# Nanobody design against Aureimonas CsgC

A glutamate that follows a pair of glycines on a β-strand marks the site on the curli assembly protein CsgC from Aureimonas. The starting nanobody is modelled over this residue and the neighbouring strands. All structures and binding effects described here are computed, and none has been measured.

Target sequence, possibly a single domain of the protein: MRFAAASCLVGALLMGGPVHAQDAPMAIASIVVEPGAGTVRLTGRALGLSNGHVEARMMIEKSGPSGRTSTTQGGEFELSVGQDAVVATVGLSLSPGDKLDVDLVLTNGEREISRSRLNVGS

Starting nanobody: DVQLQASGGGSVQAGGSLRLSCVASQNISNFFSLGWYRQVPGSQRERVALINDGTISYAGSVEGRFTISRDNAKNSIYLQMNNLKPEDSAVYYCRALGRERYWGQGTQVTVSS

Modelled complex:
């Protein structure tokens, strides 16, 4: 016999299912790539999902026929809910045969809150 | 492999002043954020003052009383603390952010009433 009213209420209170598994991240990392003539511009972005302090590091490794380069750009930011902030901008030459590995990490204190990675081969 | 050596802490009466120093083992121009944090036992570290890519900011509780500065030639950052209050008592840590995050060892500041 299904006495759905009581069972539904007990089920909702237990909320152990996929609807209620984890907290949303404080911010979301993304990387935008803008090609140019023999160049690329990389823009790291952070979208705030709650108010708070965010540390950003965009780590770039380029390798190819012209050798290897490594660069890191970033900063610290106070984000508001719904704010889409530019947290790093890097321009690089990019020739046929070059590879880019781009890694944008957002942290709060010691805690990683979001990461975005991009690999570009040519 | 980056070392930050903080110093200048001590005991002082309320209303007094202290100047903290932090010397880095690398050129501090390599970092995009430099700052001072503090921690009272049992609490999380609190941001006190930052130089973030040239922009200076302070926690509201210390604004107007504390001044962060840097000397690139000496690979050092400083925290001048004036009009100290008992609630400023904490271990103070310098921090550098670049490719990696680096912390100093800390220096104790104790302000008695």
């Amino acid at each position: 016999m299904r006495f759905a009213a009581a069972s539904c209420l007990v089920g909702a209170l237990l909320m152990g299912g996929p609807v209620h598994a984890q907290d949303a991240p404080m911010a979301i990392a993304s990387i935008v790539v803008e090609p140019g003539a023999g160049t690329v511009r990389l823009t790291g972005r952070a979208l705030g999902l709650s108010n708070g302090h965010v540390e950003a590091r965009m780590m770039i490794e380029k390798s190819g026929p012209s050798g290897r380069t490594s660069t890191t750009q970033g900063g610290e930011f106070e984000l508001s809910v719904g704010q889409d902030a530019v947290v790093a901008t890097v321009g690089l030459s990019l020739s046929p045969g070059d590879k880019l590995d781009v890694d944008l990490v957002l942290t709060n204190g010691e805690r990683e809150i979001s990461r975005s990675r991009l690999n570009v081969g040519s | 492999d980056v070392q930050l050596q903080a110093s200048g802490g001590g005991s002082v009466q309320a209303g007094g002043s202290l100047r903290l120093s932090c010397v880095a083992s690398q050129n501090i121009s390599n970092f995009f954020s430099l700052g001072w944090y503090r921690q009272v036992p049992g609490s999380q570290r609190e941001r006190v003052a930052l130089i973030n890519d040239g922009t200076i900011s302070y926690a509201g509780s210390v604004e107007g009383r504390f001044t962060i500065s840097r000397d690139n030639a000496k690979n050092s950052i400083y925290l001048q603390m004036n009009n100290l209050k008992p609630e400023d008592s904490a271990v103070y840590y310098c921090r550098a952010l670049g490719r990696e995050r680096y912390w100093g060892q800390g220096t104790q500041v104790t302000v008695s009433s």

Residues are numbered sequentially along each chain, without an antibody numbering scheme. The glutamate is target Glu76, and the site also includes Glu55, Arg57, Glu61, Glu78 and, in a loop, Glu110. Every mutation is in the nanobody. Each round is built on the running best and compared with it, beginning with the starting design.

Round 1. The combination of p.Ser33Asn in CDR1, p.Leu50Lys in CDR2 and p.Arg95Tyr in CDR3 ranks far lower. All the original residues meet target Glu76: Ser33 donates a hydrogen bond, Leu50 lies against it, and Arg95 forms salt bridges with it and with target Glu55. The variant has no reliable pose. Disturbing the surroundings of Glu76 is a plausible cause, but no single mutation can be blamed. The starting design stays.

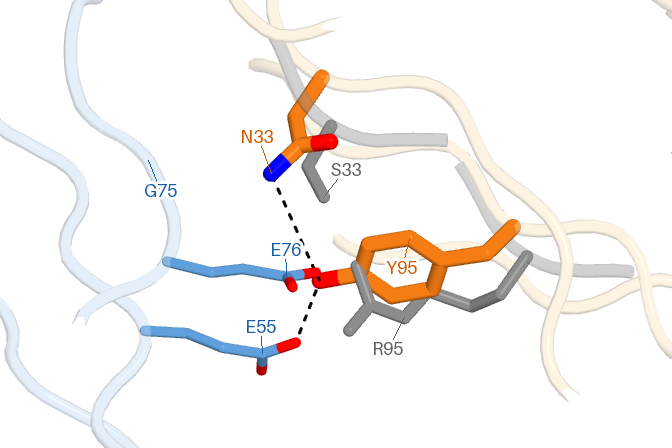
Mutations p.Arg95Tyr and p.Ser33Asn near target Glu55, Gly75 and Glu76, with old side chains in gray, new ones in orange and target residues in blue. Throughout, dashed lines are the polar contacts of just the one model drawn; the discussion ignores those that don't recur across predictions.

Round 2. In CDR3, p.Arg101Asp is predicted to be severely damaging. Arg101 forms salt bridges with target Glu55 and Glu110 and hydrogen-bonds to Thr107 and the Gly109 backbone, although it also sits near the like charge of target Arg57. With aspartate, the nanobody cannot be placed with confidence. A carboxylate between these glutamates is probably repelled, and the mutation is dropped.

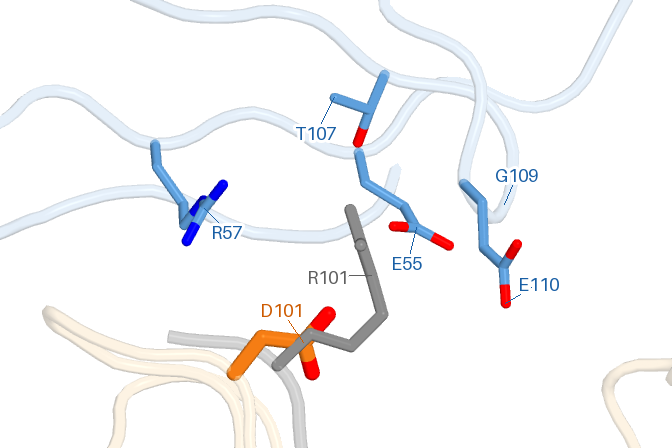
Mutation p.Arg101Asp with target Glu55, Arg57, Thr107, Gly109 and Glu110.

Round 3. Together, p.Phe32Asn in CDR1 and p.Leu97Glu and p.Arg101Asp in CDR3 come out far behind in the prediction. Phe32 originally covers target Arg57 and the stretch from Gln73 to Gly75, while Leu97 rests on Glu55, Arg57 and Glu76. No dependable pose emerges. Asp101 is enough to produce that result alone, so this round says little about its companions. None is kept.

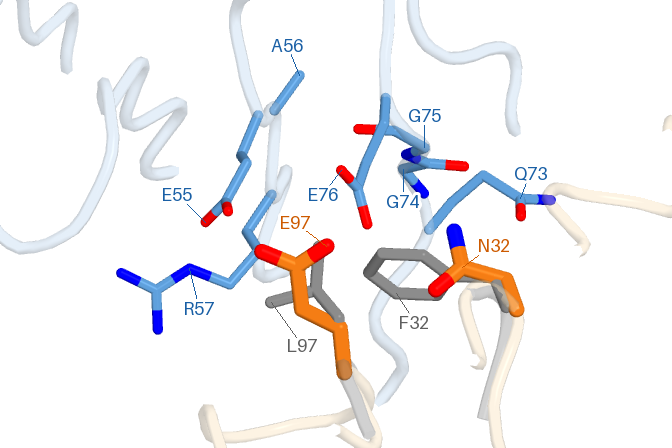
Mutations p.Phe32Asn and p.Leu97Glu, with the variant laid onto the earlier pose, near target Glu55, Arg57, Gly74 and Glu76.

Round 4. The CDR3 mutation p.Arg101Phe is predicted to strengthen binding greatly. The arginine's salt bridges and hydrogen bonds give way to a ring lying against target Glu55, Arg57 and Glu110. Elsewhere, nanobody Phe32 loses contact with Arg57, and Arg95 loses its salt bridge to Glu55. Charged side chains have nonpolar stems, and a flat ring may cover these well while avoiding repulsion from Arg57. Exposed salt bridges can also be worth less than they appear, since forming them means shedding water. This variant becomes the running best.

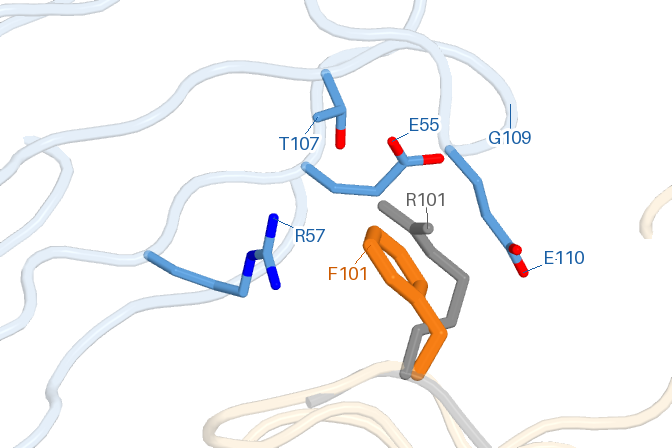
Mutation p.Arg101Phe with target Glu55, Arg57, Thr107, Gly109 and Glu110.

Round 5. With p.Asn52Ser and p.Asp53Leu in CDR2 and p.Glu100Ala in CDR3, the design ranks higher. Ser52 preserves the asparagine's hydrogen bond to the target Glu76 backbone, with less packing. Asp53 has no steady partner, whereas Leu53 settles against target Gly75 and Phe77. Ala100 gives up a salt bridge and only grazes target Arg57, and nanobody Arg99 loses contact with target Met59. The gain could come from new nonpolar contact or from removing negative charge near an acidic surface, but the mutations cannot be credited separately. All three enter the running best.

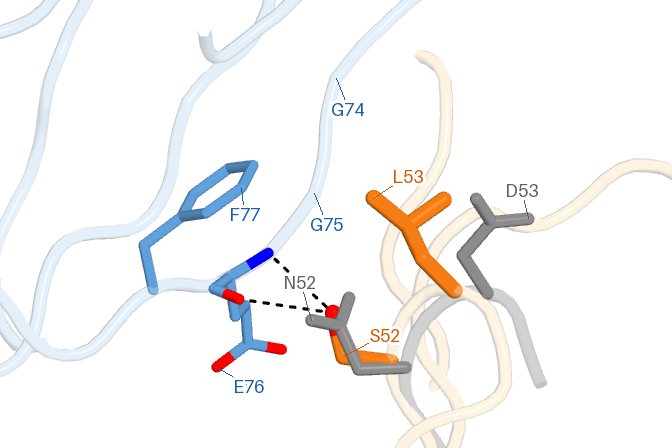
Mutations p.Asn52Ser and p.Asp53Leu beside target Gly74, Gly75, Glu76 and Phe77.

Round 6. A large weakening of binding is predicted for p.Ser33Asp in CDR1. The serine hydroxyl donates a hydrogen bond to target Glu76. Aspartate normally cannot do so, and it would bring a negative charge right up to that carboxylate. This probably explains why no convincing pose is found. Ser33 is retained.

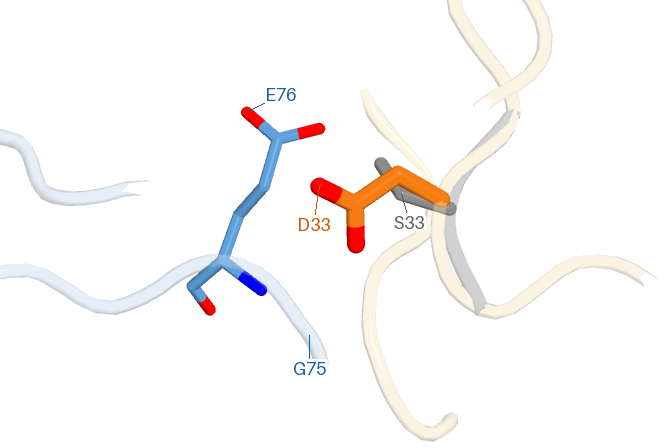
Mutation p.Ser33Asp, with the variant laid onto the earlier pose, beside target Gly75 and Glu76.

Round 7. The design carrying p.Phe32Leu in CDR1 comes out ahead in the prediction. In the running best, Phe32 lies along target Thr72, Gln73 and Gly74, and leucine covers the same residues. The other difference is renewed packing of nanobody Phe101 against target Arg57. The smaller side chain may let the nanobody seat more comfortably, though its own contacts do not explain the gain. Leu32 is carried forward in the new running best.

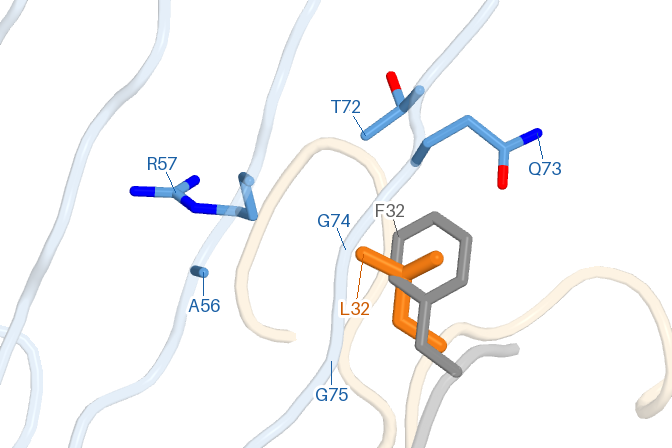
Mutation p.Phe32Leu with target Arg57, Thr72, Gln73, Gly74 and Gly75.

Round 8. In CDR3, p.Phe101Trp ranks lower. Tryptophan keeps the phenylalanine's contacts with target Glu55, Arg57 and Glu110, reaches Thr107 and adds a hydrogen bond to Glu55. Nanobody Arg95 regains its salt bridge to Glu55 and Arg99 hydrogen-bonds to target Thr72, but Leu97 comes away from Glu55. The larger ring may disturb the neighbouring fit, although the contacts give no clear reason for the drop. A richer set of contacts need not mean a higher rank, and Phe101 stays.

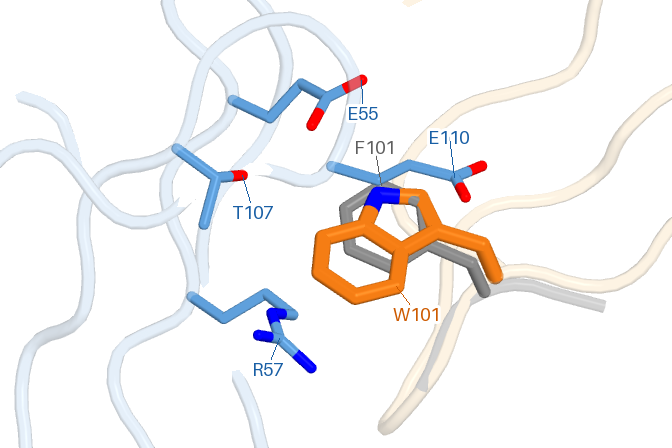
Mutation p.Phe101Trp with target Glu55, Arg57, Thr107 and Glu110.

Round 9. At the same CDR3 position, p.Phe101Gln is predicted to weaken binding. Glutamine trades the ring's contacts with target Glu55, Arg57 and Glu110 for a hydrogen bond to the Gly109 backbone. The salt bridge from nanobody Arg95 to Glu55 returns, while framework Trp103 no longer lies against Glu110. These polar gains seem a poor exchange for the lost packing, and the running best is unchanged.

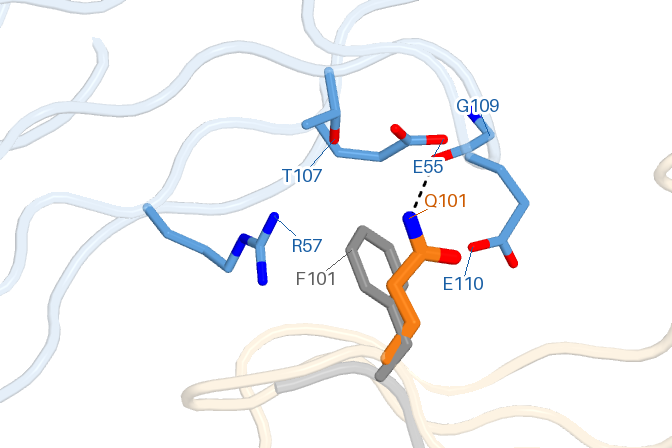
Mutation p.Phe101Gln with target Glu55, Arg57, Thr107, Gly109 and Glu110.

Round 10. The CDR3 mutation p.Leu97Arg falls far behind in the prediction. Leu97 sits against target Glu55, Arg57 and Glu76. Arginine might seem a natural partner for the glutamates, yet the variant finds no trustworthy pose. A long, charged side chain may be hard to accommodate so close to target Arg57 and the nanobody's own Arg95. Leucine is kept.

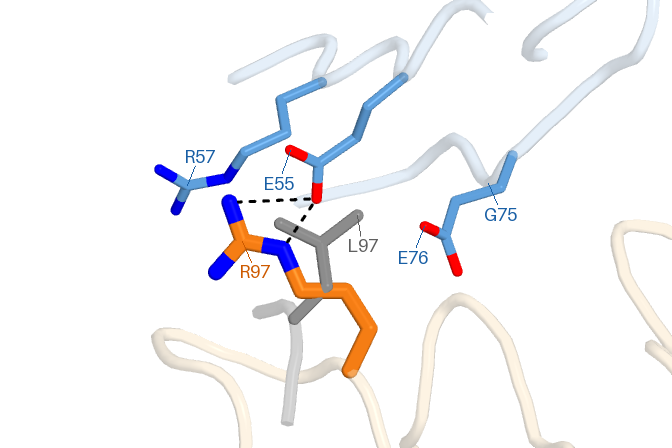
Mutation p.Leu97Arg with target Glu55, Arg57, Gly75 and Glu76.

Round 11. In CDR2, p.Leu53Lys is predicted to be tolerated, ranking about level with the running best. The leucine's packing against target Gly75 and Phe77 is lost, and lysine only brushes Gly74 and Val87. That packing therefore looks dispensable, which cautions against crediting it for the gain in round 5. With no advantage to the lysine, Leu53 remains.

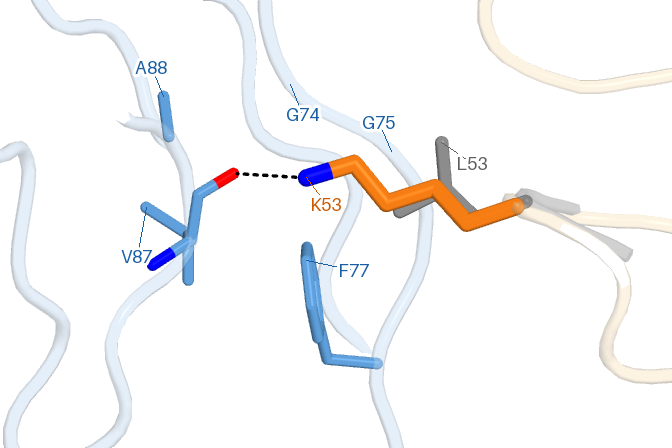
Mutation p.Leu53Lys with target Gly74, Gly75, Phe77 and Val87.

Round 12. Combining p.Leu32Ile and p.Ser33Leu in CDR1 with p.Gly98Trp in CDR3 is predicted to be very damaging. Beforehand, Leu32 lines target Thr72 to Gly74, Ser33 hydrogen-bonds to Glu76, and Gly98 makes only glancing contact with Arg57 and Thr72. Afterwards, the placement of the nanobody is uncertain. The lost hydroxyl, the altered branching at position 32 or the bulk of the tryptophan could each contribute. The whole set is discarded.

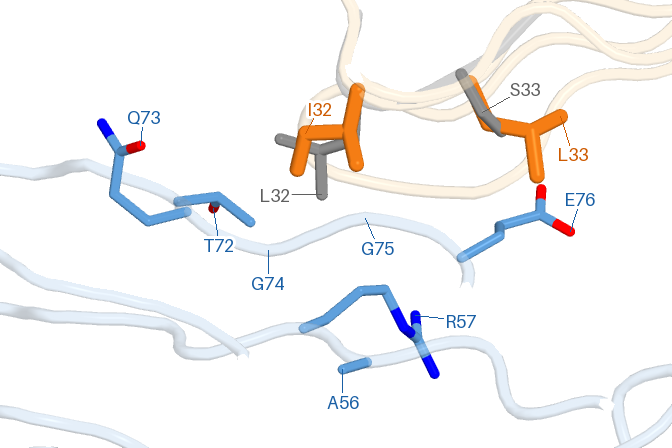
Mutations p.Leu32Ile and p.Ser33Leu, with the variant laid onto the earlier pose, near target Thr72, Gln73, Gly74 and Glu76.

Round 13. The CDR1 mutation p.Ser33Ala ranks much lower. Alanine simply removes the hydroxyl that bonds to target Glu76, adding neither charge nor bulk, and still no reliable pose results. Read alongside round 6, this suggests that the hydrogen bond itself matters, perhaps because a covered carboxylate needs partners in place of water. Serine stays.

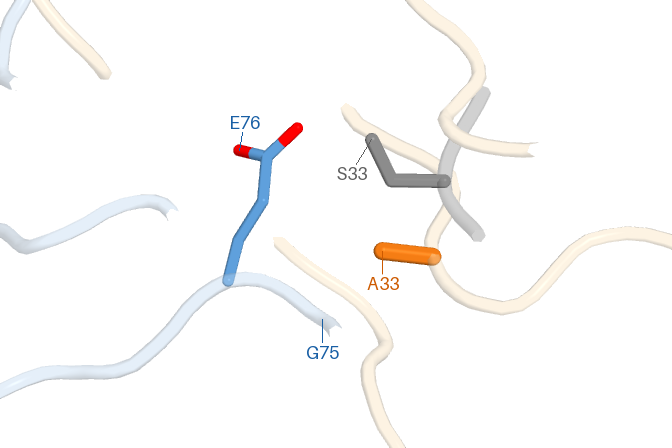
Mutation p.Ser33Ala beside target Gly75 and Glu76.

Round 14. In CDR3, p.Arg95Val is predicted to weaken binding sharply. Arg95 forms a salt bridge with target Glu76 in the running best. Valine is too short to reach and has no charge to offer, and the complex cannot be modelled with confidence. Unlike the salt bridges given up in round 4, this one appears necessary, so Arg95 is retained.

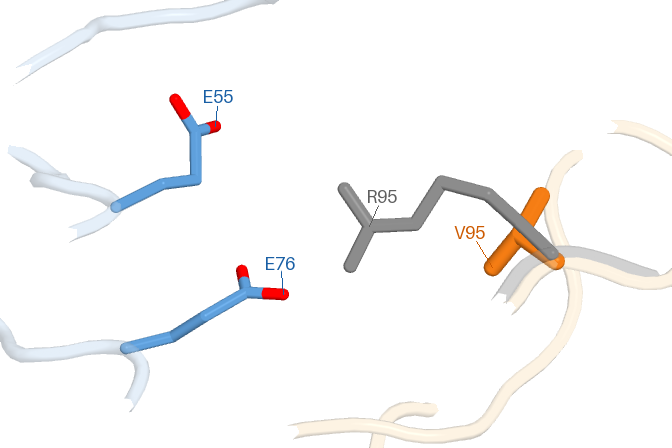
Mutation p.Arg95Val, with the variant laid onto the earlier pose, near target Glu55 and Glu76.

Round 15. The set of p.Leu32Val in CDR1, p.Leu53Val in CDR2 and p.Phe101Asp in CDR3 ranks far lower. Val32 keeps the contacts with target Thr72 to Gly74 and adds Gly75. Val53 loses Phe77 and merely skims Gly74 and Gly75. Asp101 gives up the ring's packing and only grazes target Arg57. Nanobody Trp103 loses both its hydrogen bond and its packing with Glu110, though Arg95 recovers its salt bridge to Glu55. Round 2 makes the aspartate the likeliest cause, but the valines are not tested separately. None is adopted.

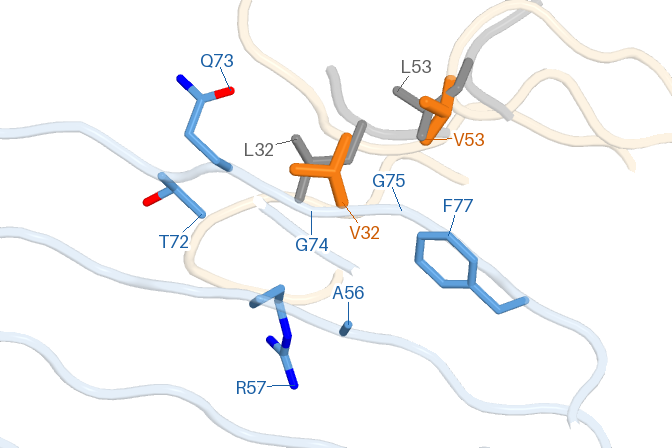
Mutations p.Leu32Val and p.Leu53Val with target Thr72, Gln73, Gly74, Gly75 and Phe77.

Round 16. The CDR3 mutation p.Phe101Lys comes out behind in the prediction. In place of the ring's packing, lysine makes a salt bridge with target Glu55 and a hydrogen bond to the Gly109 backbone. Nanobody Arg95 also pairs with Glu55, but Leu97 loses contact with that residue and Trp103 lets go of Glu110. As with arginine here, matching the glutamates' charge seems to be worth less than covering them with a phenyl ring. Phe101 is kept.

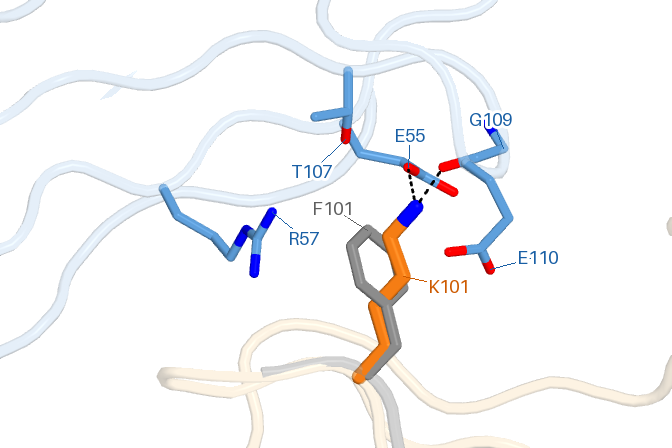
Mutation p.Phe101Lys with target Glu55, Arg57, Thr107, Gly109 and Glu110.

Round 17. In CDR3, p.Ala100Gln leaves predicted binding essentially unchanged. Both side chains make only faint contact with target Arg57, so the position probably contributes little to the interface. Ala100 remains.

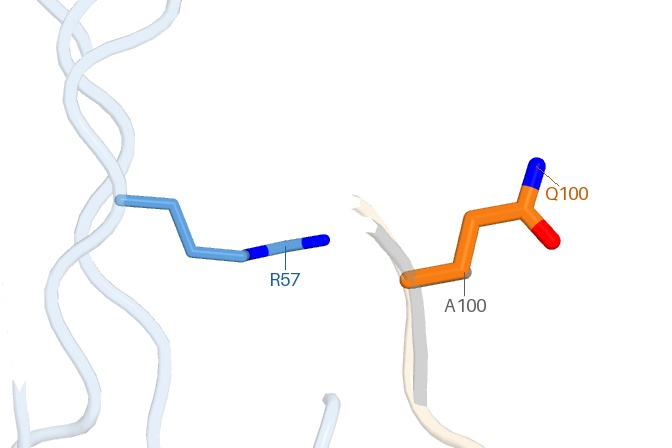
Mutation p.Ala100Gln near target Arg57, with the old nanobody laid onto the new pose.

The best design overall is the one from round 7, carrying p.Phe32Leu, p.Asn52Ser, p.Asp53Leu, p.Glu100Ala and p.Arg101Phe. It ranks far higher than the starting design, and its interface is modelled with confidence.

Final nanobody: DVQLQASGGGSVQAGGSLRLSCVASQNISNFLSLGWYRQVPGSQRERVALISLGTISYAGSVEGRFTISRDNAKNSIYLQMNNLKPEDSAVYYCRALGRAFYWGQGTQVTVSS

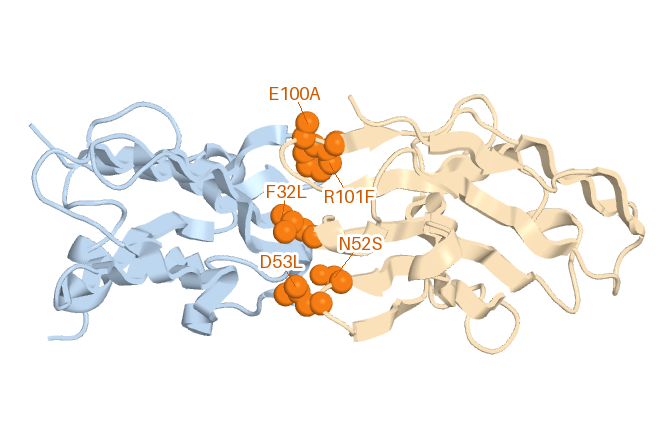
The whole final complex, with the target in pale blue, the nanobody in pale orange and the side chains that differ from the start as orange spheres.

The predictions favor a binder that gives target Glu76 specific polar partners: a small hydroxyl donor at nanobody position 33 and an arginine at 95. Nanobody Leu50 and Leu97 flank this glutamate, and Ser52 bonds to its backbone. Over target Glu55, Arg57 and Glu110, they favor nonpolar cover, with phenylalanine at nanobody position 101 ahead of tryptophan, glutamine, lysine and arginine. Along target Thr72 to Gly74, leucine at position 32 is preferred to phenylalanine.

Further modelled contacts come from nanobody Arg47 with target His53 and Glu78, Arg99 with Arg57, Met59, Glu61 and Ser70, and Trp103 with Glu110. These residues are never mutated, so their importance is untested. Nanobody positions 53 and 100 look more permissive, accepting lysine and glutamine respectively.

The changes to avoid, according to the predictions, are aspartate at nanobody position 33 or 101, loss of the Ser33 hydroxyl or the Arg95 side chain, and arginine at 97. Although the site is acidic, the predictions favor positive charge only where it fits a particular partner.